Tuning a nanobody against a bacterial globin domain

The starting design is a nanobody that sets all three of its CDR loops against a largely helical, acid-rich face of a globin domain-containing protein from a Xanthomonadales bacterium.

Target sequence: MNPEQITRLRRGFALLAADADGFARRFYDELFRIAPDARGLFTVDMALQRTKFVTMMASLVDMLDSASQSDVAARELGERHVGYGVRESDYDAVGTALLICLRHRLGEEWDESMETAWATFYGELAEAMIDGAEQA

Starting nanobody: QVQLQESGGGLVQAGGSLRLSCAASGSNVYDYNFDWDRQAPGKQRELVATIRRFGRIKYADSVKGRFTISRDNAKNTVYLQMNSLKPEDTAVYYCNANAYYEGSGPAEYWGQGTQVTVSS

Numbering runs sequentially along each chain, with no antibody scheme. In CDR2, the binder's Phe54 lies among target residues including Leu99 and Tyr122, with Arg52 and Arg56 pairing with nearby carboxylates. CDR1 approaches target Glu115 and Asp92. In CDR3, Tyr100 rests against target Ile34, while Glu102 meets target Arg103 and His104. Every structure and every verdict on binding here comes from computation, not experiment.

The first round puts threonine in place of the binder's Arg53, which grazes target Thr96, Leu99 and Glu115, and isoleucine in place of Phe54, which packs against target Asp92, Gly95, Leu99, Ala119 and Tyr122. The modelled interface deteriorates. No reliable pose emerges, so there are no new contacts to read and the blame cannot be divided.

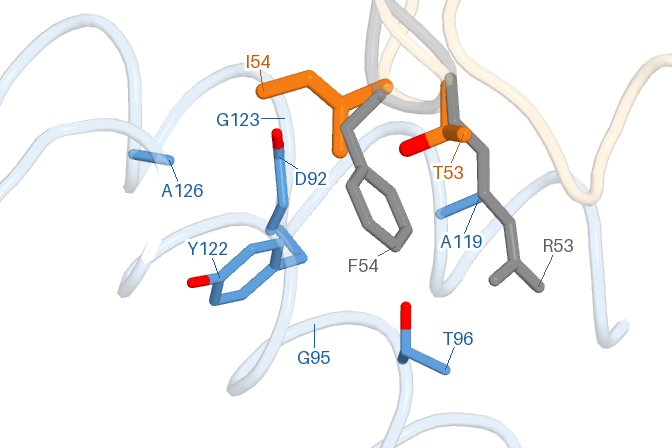
Threonine at 53 and isoleucine at 54, laid onto the earlier pose near target Asp92, Thr96 and Tyr122, with old side chains gray, new ones orange and target residues blue. Throughout, dashed lines are the polar contacts of just the one model drawn; the text goes by what most predictions agree on, which may be fewer bonds.

Next come histidine in place of the binder's Phe54 and tryptophan in place of Tyr100, which lies on target Ile34, Ala35, Asp92 and Ala93. The pair is predicted to be damaging, and the binding mode becomes uncertain. Histidine may be too polar for its patch, or tryptophan too bulky.

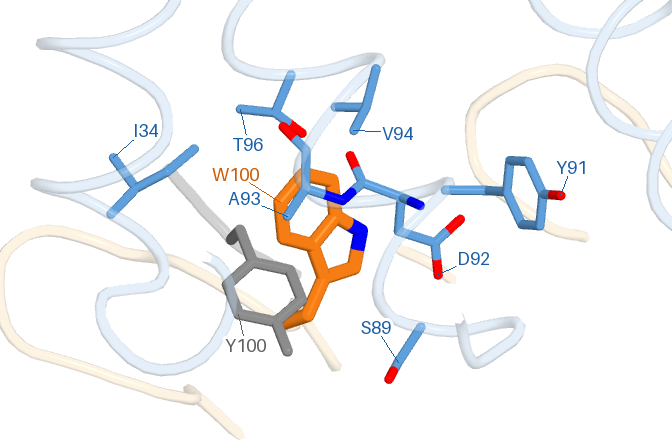
Tryptophan in place of Tyr100, overlaid on the earlier pose beside target Ile34, Asp92 and Ala93.

Threonine in place of the binder's Arg53 is then tried alone. This is expected to reduce affinity, and the nanobody cannot be placed with confidence. Arginine's light contacts do little to explain the loss.

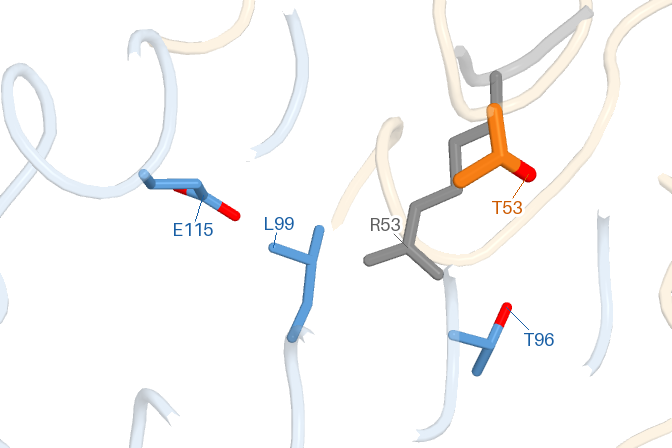
Threonine in place of Arg53, with target Thr96, Leu99 and Glu115.

Round four combines tyrosine in place of Phe54 with tryptophan in place of Tyr100, changing the binder's rings beside target Tyr122 and Ile34. The prediction is that this is harmful. Both side chains grow, but without a dependable pose any crowding is conjecture.

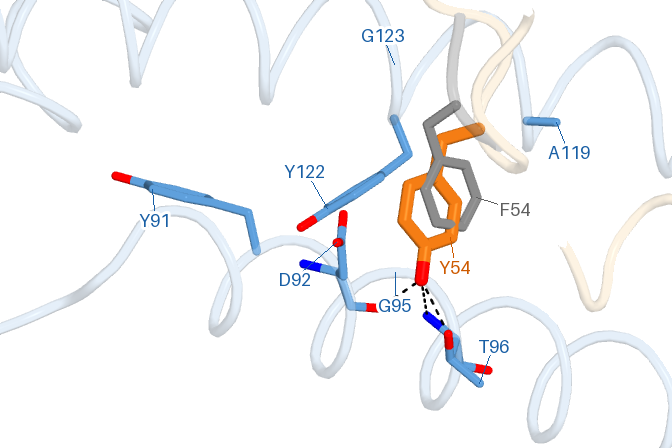
Tyrosine in place of Phe54, near target Gly95, Ala119 and Tyr122.

Tryptophan in place of the binder's Tyr100, on the target Ile34 patch, now accompanies lysine in place of Ser104, which has no steady contact. The modelled interface deteriorates and the pose is unresolved. Tryptophan is a recurring suspect, though it has never been tested alone.

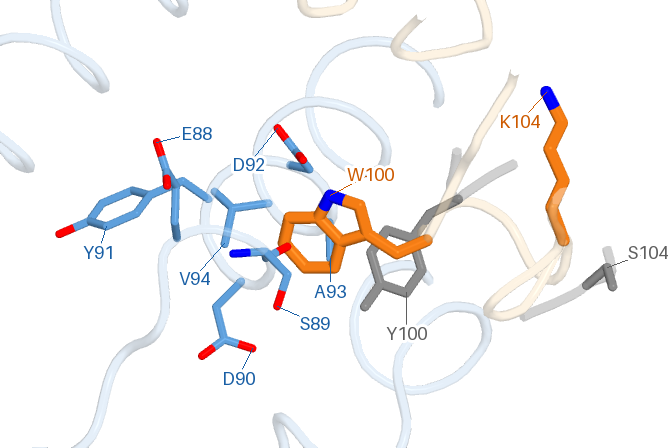
Tryptophan at 100 and lysine at 104, superimposed on the earlier pose near target Ser89, Asp92 and Ala93.

Round six isolates tyrosine in place of Phe54, the binder's ring against target Gly95, Leu99 and Ala119. This is predicted to be damaging, with no trustworthy pose. The only addition is a hydroxyl, so I infer a close-fitting, mostly nonpolar site, which would also suit histidine's polarity and isoleucine's branched shape poorly.

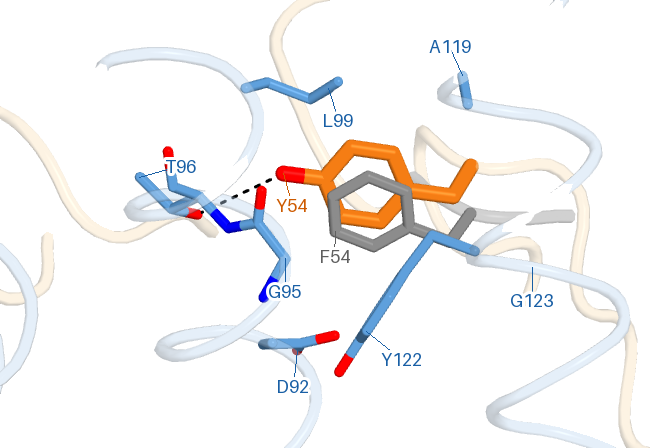
Tyrosine in place of Phe54, among target Gly95, Leu99, Ala119 and Tyr122.

Serine then goes in place of the binder's Arg56, which forms salt bridges with target Glu88 and Glu134 and leans on Ile130. Affinity is expected to fall, and no clear pose survives. Serine presumably lacks both the charge and the reach to serve this acidic cluster.

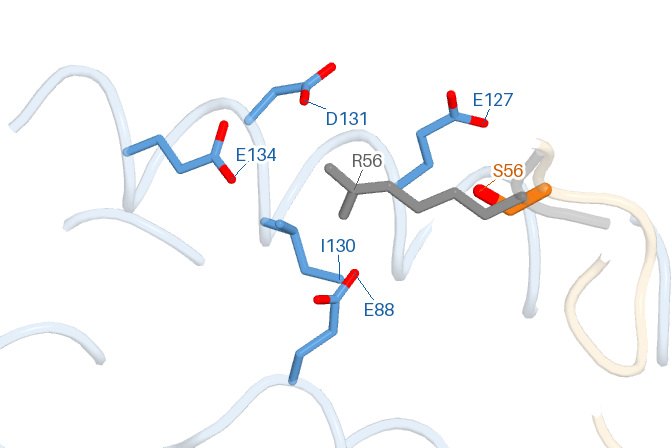
Serine in place of Arg56, set on the earlier pose near target Glu88, Ile130 and Glu134.

Round eight, still working from the starting design, puts lysine in place of the binder's Tyr30, which packs against target Glu115. The modelled interface improves greatly, and this becomes the best design so far. Lys30 forms a salt bridge with Glu115, and the binder's Arg56 gains one with target Glu127. A positive charge probably suits this spot especially well because the binder's own Asp31 sits close to the same glutamate.

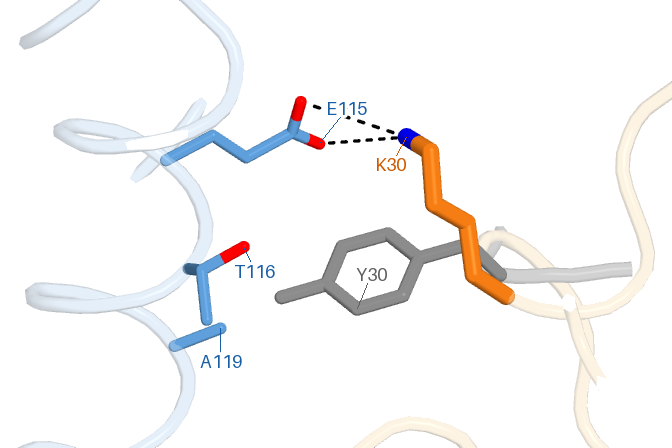
Lysine in place of Tyr30, with target Glu115, Thr116 and Ala119.

On that background, isoleucine goes in place of the binder's Lys30, the partner of target Glu115, and leucine in place of Tyr100, now against target Ile34, Asp92, Ala93 and Thr96. The combination is predicted to be severely harmful and leaves no credible pose. Losing the charge, the broad ring, or both could account for it.

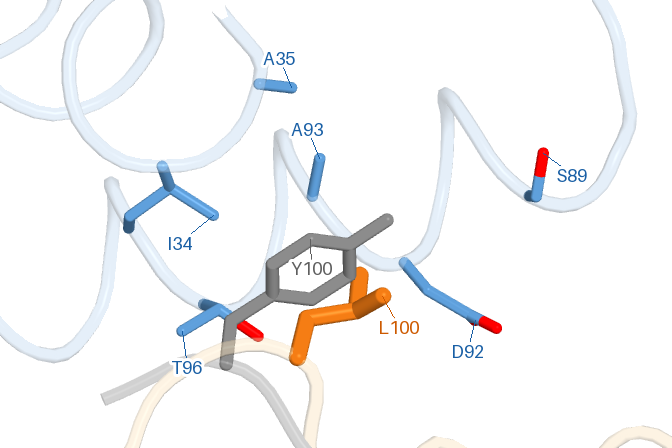
Leucine in place of Tyr100, near target Ile34, Asp92, Ala93 and Thr96.

Round ten tries serine in place of the binder's Asn33, which by now only brushes target Asp92, and glutamate in place of Asn98, which has no lasting contact. Together they are predicted to be advantageous, and both are carried forward. Ser33 hydrogen-bonds to Asp92, the binder's Arg52 gains packing on that aspartate, and Glu98 finds no steady partner. A short hydroxyl side chain may fit better here, though an indirect effect of Glu98 cannot be excluded.

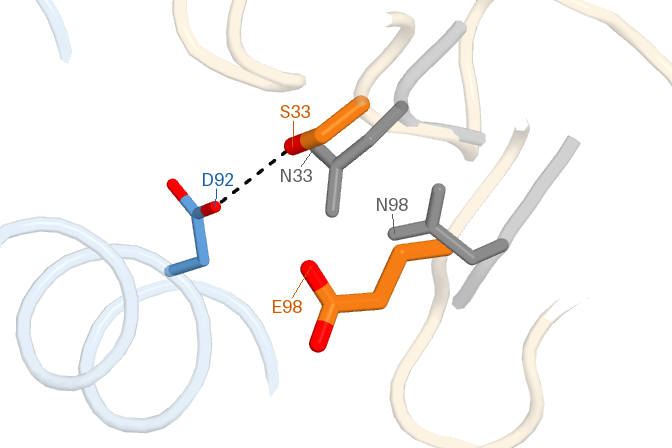
Serine at 33 and glutamate at 98, with target Asp92.

Then come threonine in place of the binder's Ser33, hydrogen-bonded to target Asp92, and arginine in place of Pro106, which skims target Ile34. The pair is expected to enhance affinity, and both join the best design so far. Thr33 keeps the hydrogen bond, Arg106 also only skims Ile34, and the binder's Arg52 adds packing on target Glu88 and Ser89. Threonine's methyl might steady the local structure, or arginine might complement the acidic surface; the two are not separated.

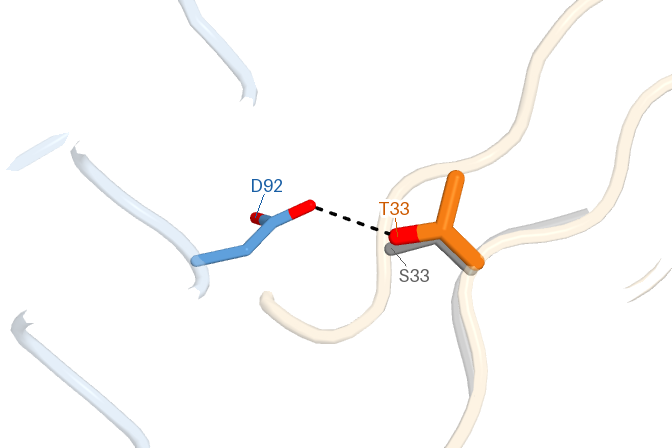
Threonine in place of Ser33, beside target Asp92.

Round twelve puts tyrosine in place of the binder's Lys30, salt-bridged to target Glu115, and phenylalanine in place of Asp31, whose like charge lies near that glutamate. The modelled interface deteriorates sharply. Neither ring holds a steady contact, and the binder's Arg56 loses its salt bridge to target Glu88 and its packing on Glu127 and Ile130. Any relief from repulsion is apparently outweighed, plausibly by the loss of lysine's charge.

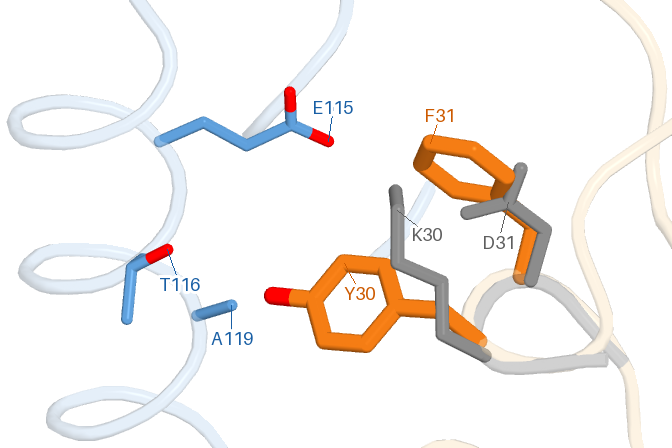
Tyrosine at 30 and phenylalanine at 31, near target Glu115, Thr116 and Ala119.

Serine in place of the binder's Asn28, which makes no steady contact, is paired with threonine in place of Arg53, now hydrogen-bonded to target Thr96. This is predicted to be harmful. Ser28 remains unengaged, Thr53 merely grazes target Asp92, and the binder's Arg52 stops packing on that residue. Threonine may be too short to reach Thr96.

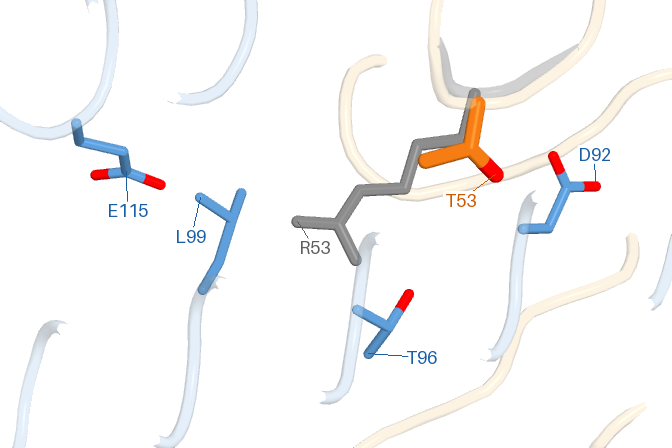
Threonine in place of Arg53, near target Asp92, Thr96 and Leu99.

Round fourteen again puts threonine in place of the binder's Arg53, the partner of target Thr96, this time with lysine in place of Ile57, which has no stable contact. A large reduction in affinity is expected. Thr53 just brushes target Asp92, Lys57 engages nothing steadily, and the binder's Arg52 loses its packing on target Ser89. The contacts do not explain why this pairing fares so much worse.

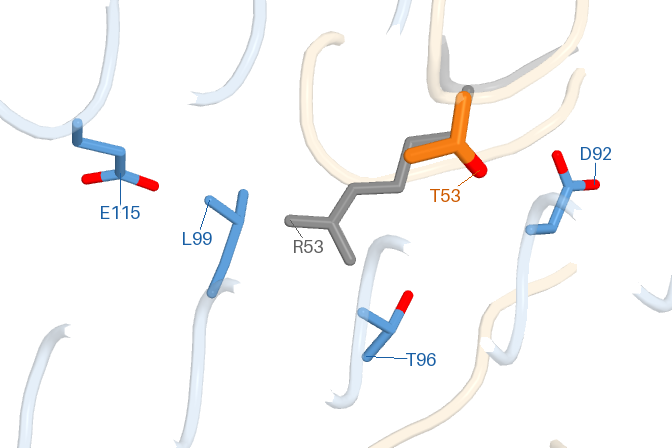
Threonine in place of Arg53, with target Asp92, Thr96, Leu99 and Glu115.

Leucine now goes in place of the binder's Arg53, at target Thr96, with histidine in place of Tyr101, which lightly touches target Ile34. The pair is predicted to be tolerated, scoring about level, and is not adopted. Leu53 grazes target Asp92 and Thr96, and His101 grazes Ile34. The binder's Lys30 loses its salt bridge and Arg52 its packing on target Ser89 and Asp92, losses that sit oddly with the outcome. Position 53 may depend more on side-chain size than on charge or hydrogen bonding.

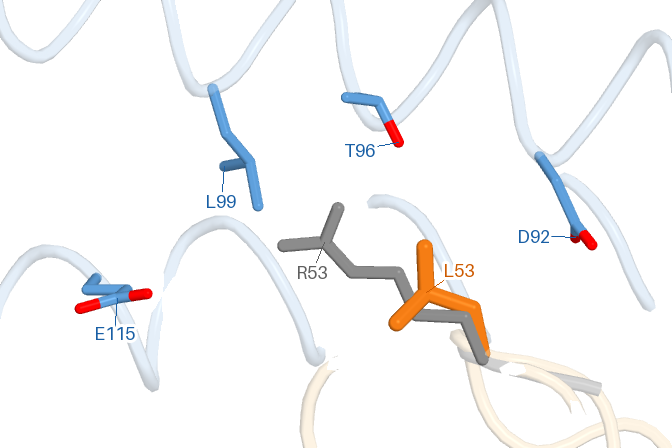
Leucine in place of Arg53, near target Asp92, Thr96 and Leu99.

Round sixteen puts lysine in place of the binder's Arg52, which salt-bridges to target Asp92 and packs on it, Glu88 and Ser89, and tryptophan in place of Tyr101, at the edge of target Ile34. This is predicted to be highly damaging. Lys52 keeps the salt bridge but none of the packing, and Trp101 still only brushes Ile34. The binder's Tyr100 loses target Ala35, although Arg56 gains packing on Glu88. Arginine's flat guanidinium may offer more than charge, but tryptophan could share the blame.

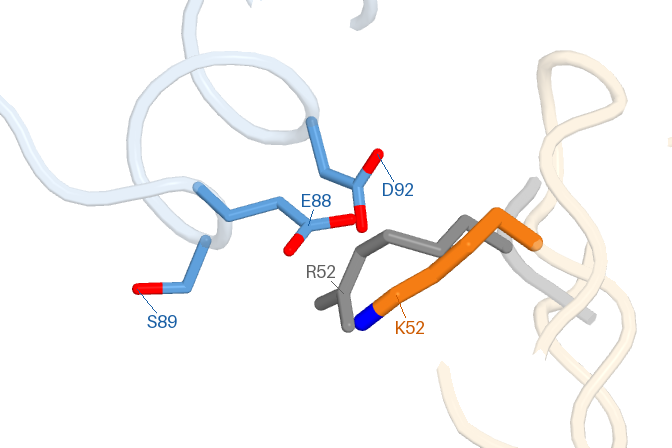
Lysine in place of Arg52, with target Glu88, Ser89 and Asp92.

The best design overall comes from round eleven and carries Lys30, Thr33, Glu98 and Arg106. Its modelled interface is confidently placed and far better than that of the start.

Final nanobody: QVQLQESGGGLVQAGGSLRLSCAASGSNVKDYTFDWDRQAPGKQRELVATIRRFGRIKYADSVKGRFTISRDNAKNTVYLQMNSLKPEDTAVYYCNAEAYYEGSGRAEYWGQGTQVTVSS

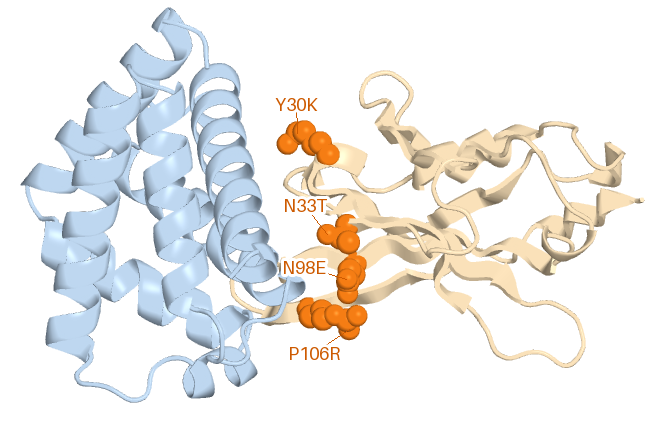
The whole final complex, with the target pale blue, the binder pale orange and side chains that differ from the start as orange spheres.

The predictions favor a binder that meets this target's carboxylates with long, positive side chains: Lys30 for target Glu115, Arg52 for Asp92, and Arg56 for Glu88, Glu127, Asp131 and Glu134, with Lys58 also reaching Glu88. They favor phenylalanine at binder position 54 on the patch around target Leu99 and Tyr122 and, less directly tested, tyrosine at 100 by target Ile34 and a small hydroxyl side chain at 33 for Asp92. The binder's Glu102 pairs with target Arg103 and His104, and its Gly103 backbone bonds to target Glu30, though neither was varied.

The clearest things to avoid on the binder are a hydroxyl on the ring at 54, threonine at 53, serine at 56 and giving up the positive charge at 30. Tryptophan at 100 or 101 and lysine at 52 also look unfavorable in the predictions, but were seen only alongside other substitutions.